A nanobody against an FeS cluster biogenesis domain-containing protein

The target is an FeS cluster biogenesis domain-containing protein, or possibly one domain of it, with this sequence: MELHISSLAKERLKKSLGDQPGYFKLFYDTEGCGCNGIIVILIVDQPEQFDVEIDSNLFPFLVDPKQQHNLDESMKLDAEENYPAYKLSSDSNSFGSNIRVRDIRGSKTTTDESSSCLLS

The site is made mostly of loops, together with part of a helix and short stretches of strand. The binder is a nanobody (VHH), and the variants ranked here descend from this starting design: EVQLVESGGGLVQPGGSLRLSCAASGFTGKLGVMSWVRQAPGKGLEWVATIGGSIPEADYVDSVKGRFTISRDNAKKSLYLQMNSLRAEDTAVYYCAKAAYRNLPFEYRGQGTLVTVSS

Numbering is sequential along each chain and follows no antibody scheme. On the target, the site takes in helical K10, K14 and L17, strand residues E2, H4, Y23 and F24, and loop residues G18 to G22, P47 and most of E53 to L62. All structures and all shifts in binding are computed, and none is confirmed by measurement. Each candidate is made from the running best, which at first is the starting design.

The first candidate combines G52H in CDR2 with K98N in CDR3. G52 lies at the edge of contact with target S56, N57 and L58, while K98 forms a salt bridge with target E53. If these substitutions were made, binding would be expected to suffer greatly. The variant cannot be placed reliably on the target and is dropped. Histidine may crowd a space that suits glycine, and asparagine cannot keep the charge pair, but the two effects are not separated.

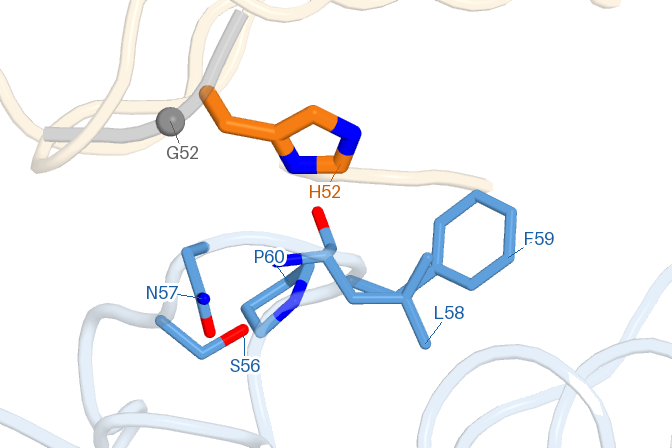
G52H beside target S56 to P60, with the old residue in gray, the new side chain in orange and target residues in blue. Only one of the repeated predictions is pictured each time, with dashes for its possible hydrogen bonds; the discussion ignores those that don't recur across predictions.

P56I replaces a CDR2 proline that only grazes target N57. This substitution in the binder is predicted to weaken binding, and proline stays. No dependable pose emerges. So light a contact does little to explain the loss, but the proline ring may help hold CDR2 in its binding shape.

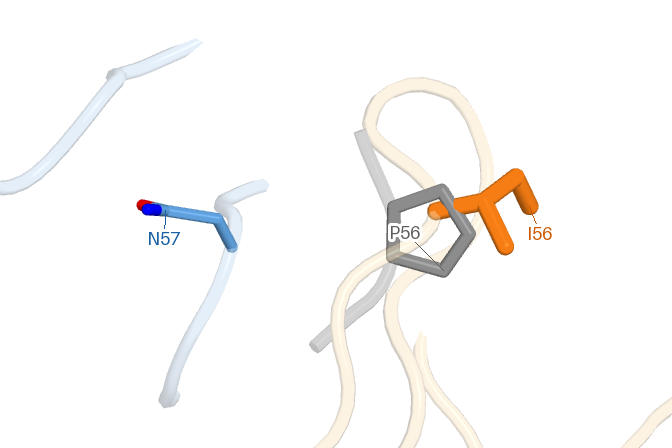
P56I beside target N57.

Y101E puts an acid in place of a CDR3 tyrosine that rests against target L17, F59 and P60. Next to the running best, the variant is predicted to bind far worse, and it is set aside. Its position on the target is uncertain. The likely cost is trading a broad ring, well suited to this nonpolar patch, for a charge that prefers water.

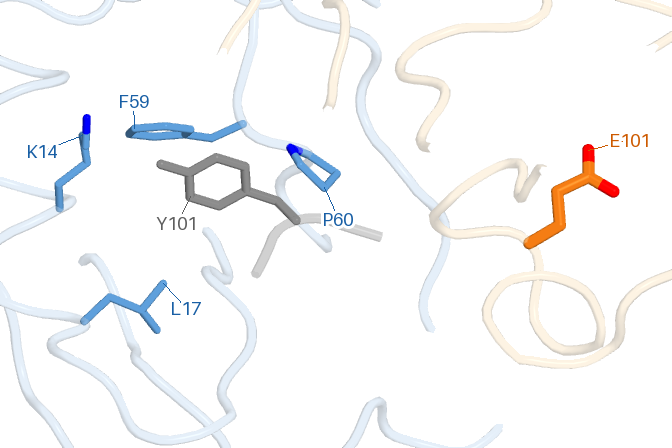
Y101E laid onto the earlier design's pose, with target K14, L17, F59 and P60.

N103H alters a CDR3 asparagine that touches target P21 and G22 and hydrogen-bonds to the G22 backbone. The substitution is worth a look because it hardly moves predicted binding. Histidine gives up that bond and lies along target D19, Q20 and P21, so the new packing may offset the loss. N103 is retained.

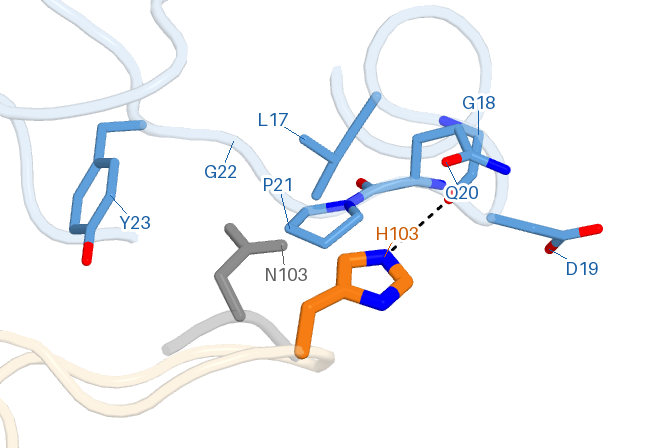
N103H against the target stretch from L17 to Y23.

E57T shortens a CDR2 glutamate that forms a salt bridge with target K10 and hydrogen-bonds to target N57, in part backbone to backbone. With threonine here, binding is expected to be compromised, so glutamate stays. T57 keeps the backbone pairing and makes hydrogen bonds to K10 and the N57 backbone. A neutral hydrogen bond to the lysine is apparently a poor exchange for a charge pair.

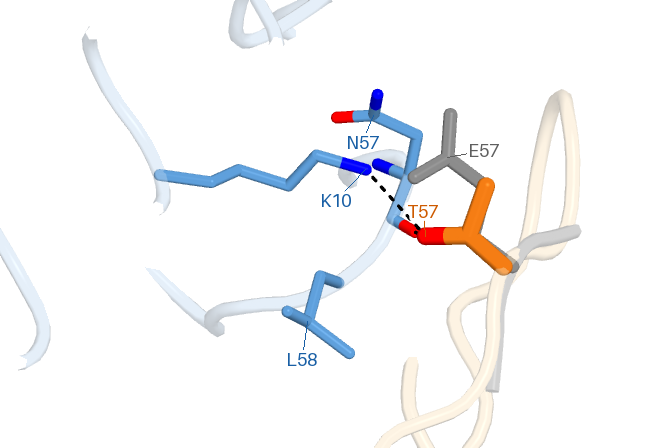
E57T with target K10, N57 and L58.

L104I swaps a CDR3 leucine, whose backbone hydrogen-bonds to target Y23, for its isomer. This conservative substitution strengthens predicted binding, and the candidate becomes the running best. I104 nestles among target L17, Y23, F24 and P60. Elsewhere, binder K30 gains a salt bridge with target D55, and binder Y101 gains packing and a hydrogen bond with target K14. Branching closer to the backbone probably fits this hydrophobic patch better and may reseat the neighbouring loops.

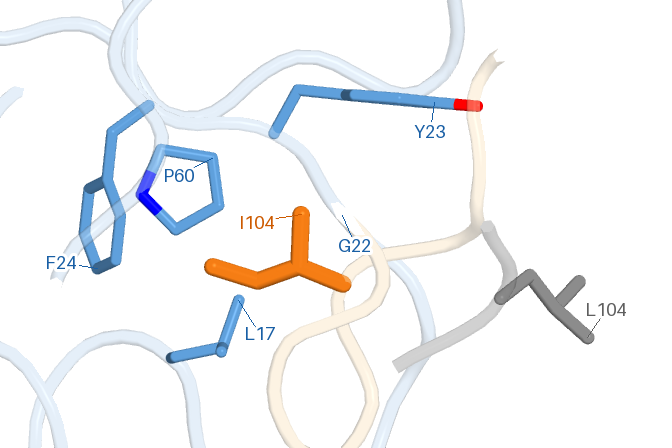
L104I with target L17, G22, Y23, F24 and P60, the old binder laid onto the new pose.

Y101F removes the hydroxyl from a tyrosine that now hydrogen-bonds to target K14 and lies against K14, L58, F59 and P60. Compared with the running best, the variant is computed to bind worse and is not kept. Phenylalanine preserves the ring contacts but loses the hydrogen bond, and binder I104 slips away from target Y23. The hydroxyl seems to contribute, either through its bond or through how it seats CDR3.

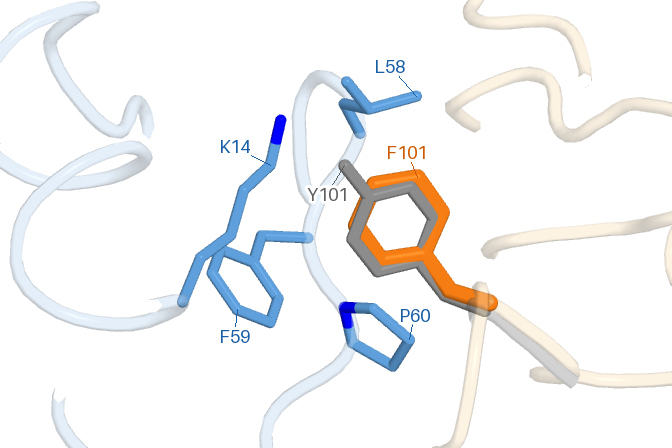
Y101F with target K14, L58, F59 and P60.

G32Y in CDR1 comes with N103D in CDR3. G32 brushes target E53 and D55. N103 now lies against target L17, D19 and Q20 and hydrogen-bonds to the backbone at G18, Q20 and G22. The pair sharply impairs predicted binding and is discarded. Y32 meets target E53, I54 and D55, while D103 touches only target P21. Binder S54 and I55 gain contacts, but binder K30, V33 and A99 lose theirs with target E2, E53 and P60, respectively. Tyrosine may displace CDR1, and aspartate may be repelled by target D19, though neither can be blamed alone.

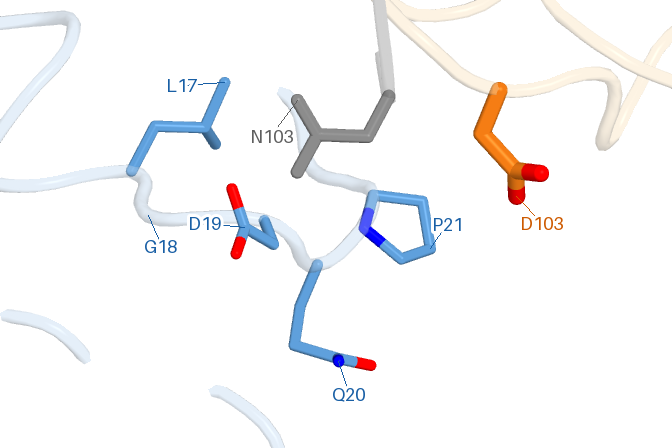
N103D beside target L17 to P21.

G53R and A58F both add bulk to CDR2. G53 makes a backbone-to-backbone hydrogen bond with target S56, and A58 is only just in reach of target L58. If both were made, modelled binding would be severely compromised. There is no trustworthy pose, and the running best stands. Arginine may not fit where the backbones run so close, although the phenylalanine could also be responsible.

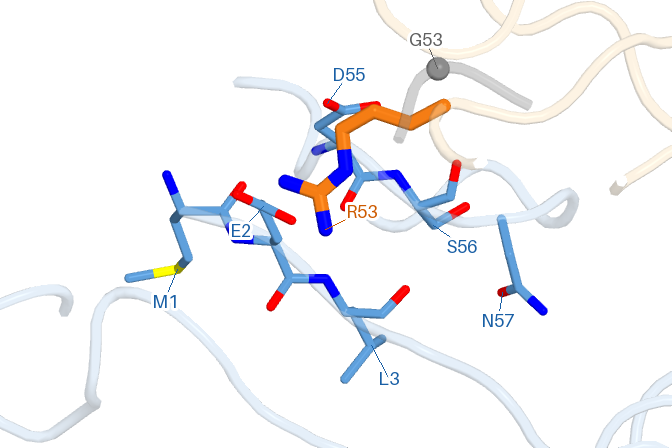
G53R laid onto the earlier design's pose, with target M1 to L3 and D55 to N57.

I104F puts a ring where isoleucine contacts target L17, Y23, F24 and P60. The aromatic substitution weakens predicted binding, so isoleucine stays. F104 still reaches L17, F24 and P60 but misses Y23, and binder K30 loses its salt bridge with target D55. Since leucine and phenylalanine both rank below isoleucine, shape seems to matter more here than hydrophobic bulk.

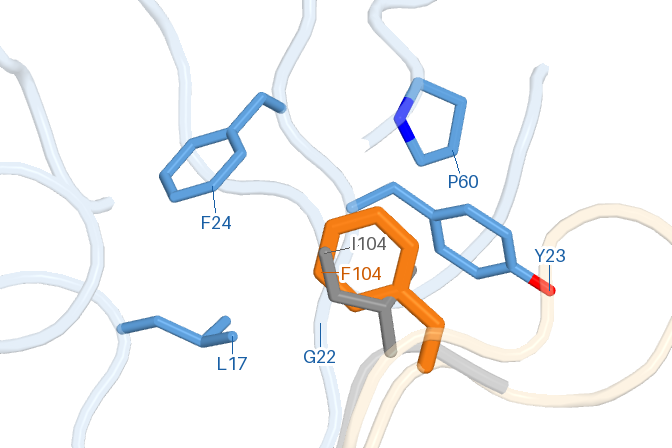
I104F with target L17, G22, Y23, F24 and P60.

D59K in CDR2 is paired with A99L in CDR3. D59 forms a salt bridge with target K14 and touches target L58, while A99 sits against target P60. Next to the running best, this variant is predicted to bind far worse. It has no well-defined pose and is dropped. Lysine would face another positive charge at K14, and leucine may be too large beside P60, so either could account for the result.

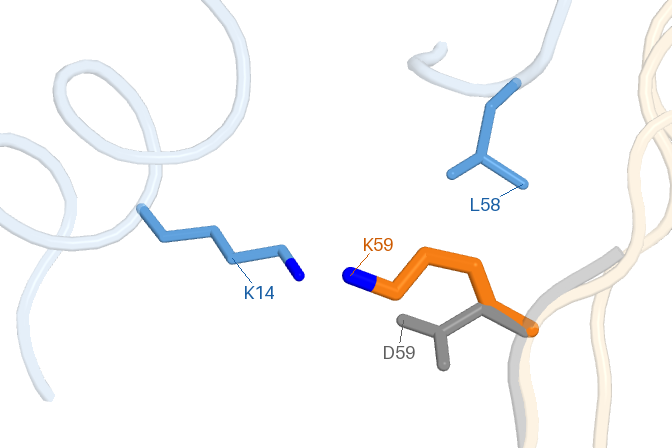
D59K laid onto the earlier design's pose, with target K14 and L58.

A99G and F106P both fall in CDR3, where A99 contacts target P60 and F106 now only skims target Y23. The pair merits a look because it improves predicted binding, and both substitutions enter the running best. G99 makes faint contact with target E53 and P60, as P106 does with Y23, while binder I104 extends its packing to target F59. Binder K30 loses its salt bridge to target D55, and binder Y101 its hydrogen bond to target K14. The new residues' own contacts do not explain the gain. Together, glycine and proline may reshape the loop so that I104 sits better.

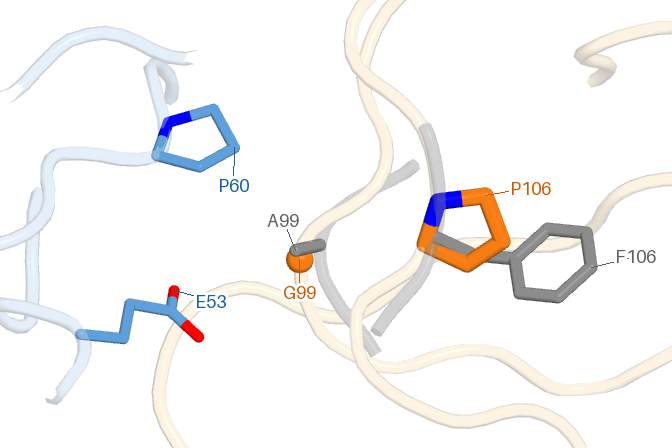
A99G and F106P, with target E53 and P60.

S54K lengthens a CDR2 serine that touches target E2 and hydrogen-bonds through its backbone to target D55. If it were made, binding would be expected to stay about the same, and serine is kept. Lysine still touches E2 but loses the backbone bond and forms no salt bridge. A positive charge near these acids seems to add little when it does not pair with them.

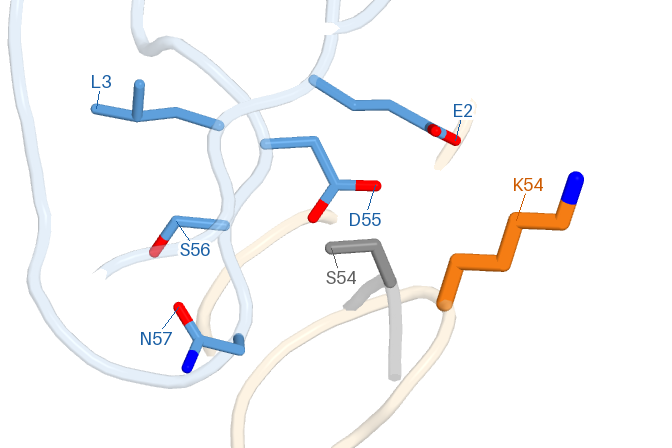
S54K with target E2, L3 and D55 to N57.

E107L replaces a CDR3 glutamate that sits close to another acid, target E53. This nonpolar substitution strengthens predicted binding and is carried forward. L107 settles against target Y23, P47 and L62. Binder S54 gains a hydrogen bond to target D55, and binder Y101 recovers its bond to target K14. The benefit plausibly comes both from relieving repulsion and from covering a hydrophobic surface.

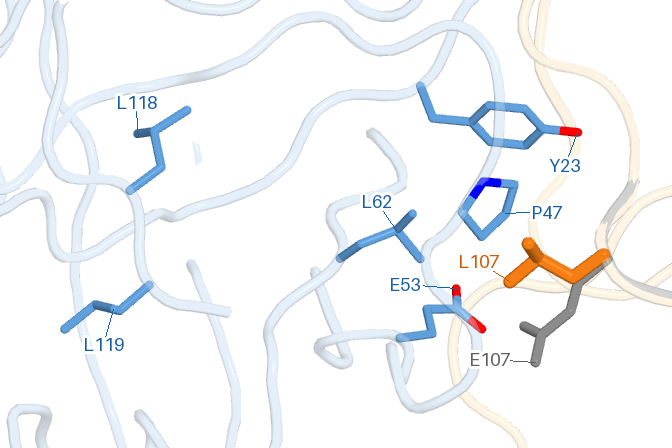
E107L with target Y23, P47, E53 and L62.

I55L in CDR2 comes with P105Y in CDR3. I55 has only glancing contact with target H4 and N57, and P105 rests on target P21 and Y23. Beside the running best, the variant is computed to bind about equally well and is not adopted. L55 leans on H4, while Y105 touches P21 and makes a backbone hydrogen bond to Y23. Binder S54 and N103 pick up contacts, but the hydrogen bonds from binder S54 to target D55 and from binder Y101 to target K14 disappear. The gains and losses may simply cancel.

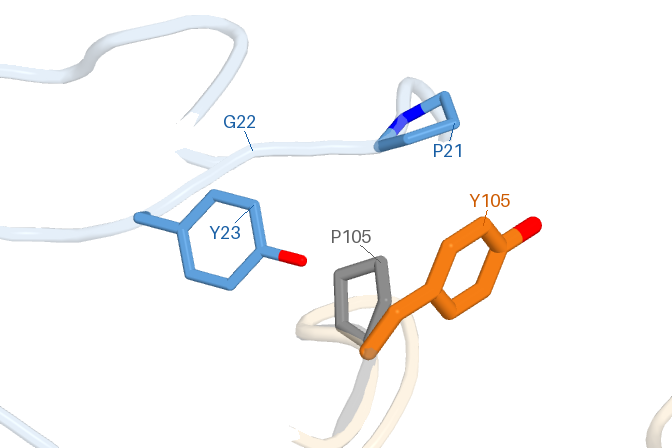
P105Y with target P21, G22 and Y23.

E57Y is combined with P105V. E57 pairs with target K10 and both touches and hydrogen-bonds to target N57, while P105 lies on target P21 and Y23. Together the substitutions greatly impair predicted binding. No reliable pose is found, and neither is kept. Losing the K10 salt bridge is the likelier cause, given the result for E57T, but valine is not tested alone.

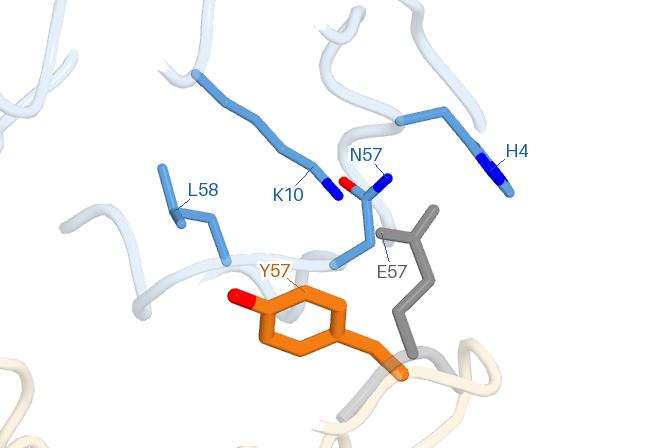
E57Y with target H4, K10, N57 and L58.

P105S changes only the proline that lies on target P21 and Y23. With serine there, predicted binding is essentially untouched, and the running best stands. S105 makes scant contact with target G22 and Y23. Binder N103 gains contact with target Q20, while binder S54 and Y101 again lose their hydrogen bonds to target D55 and K14. Neither the proline's packing nor those bonds appear indispensable in this setting.

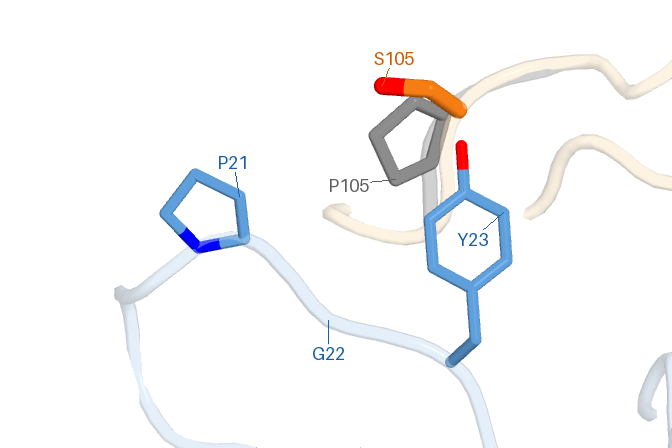
P105S with target P21, G22 and Y23.

The best design overall carries A99G, L104I, F106P and E107L. It is predicted to bind far better than the starting design, and its interface is modelled with confidence. Its sequence is: EVQLVESGGGLVQPGGSLRLSCAASGFTGKLGVMSWVRQAPGKGLEWVATIGGSIPEADYVDSVKGRFTISRDNAKKSLYLQMNSLRAEDTAVYYCAKGAYRNIPPLYRGQGTLVTVSS

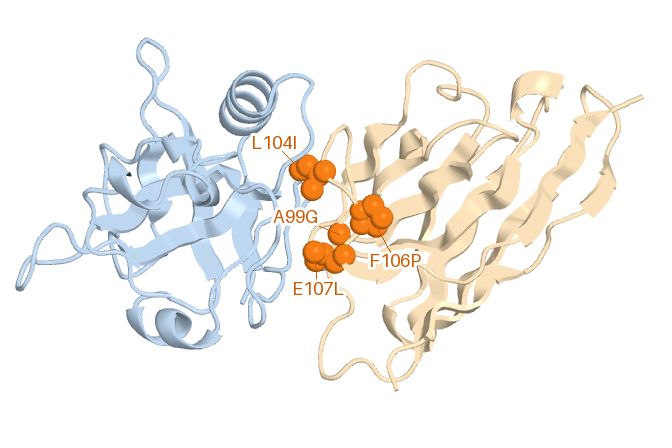
The whole final complex, with the target in pale blue, the binder in pale orange and the side chains that differ from the start as orange spheres.

The predictions favor a binder whose CDR3 fits the target's hydrophobic surface closely. At binder position 104, isoleucine outranks leucine and phenylalanine, and it ends up against target L17, Y23, F24, F59 and P60. Position 107 prefers leucine to an acid, covering target Y23, P47 and L62. Position 101 prefers tyrosine, with its ring on target K14, L58, F59 and P60, although its hydrogen bond to K14 comes and goes among well-ranked variants. G99 and P106 are favored as a pair, perhaps for the shape they give the loop.

Around this core, the favored design matches charges: binder E57 with target K10, binder D59 with target K14, and binder K98 with target E53. Of these, only E57 is tested on its own. Binder G53, E57 and N103 also pair their backbones with the target's, and binder P56 is worth keeping despite its light contact. Binder positions 54, 55 and 105 tolerate some variation, as does 103 with histidine. The predictions argue against an acid at 101 or 107 and, less certainly because the substitutions come in pairs, against an acid at 103, a reversed charge at 59, or bulky side chains at the small positions 32, 52, 53, 58 and 99.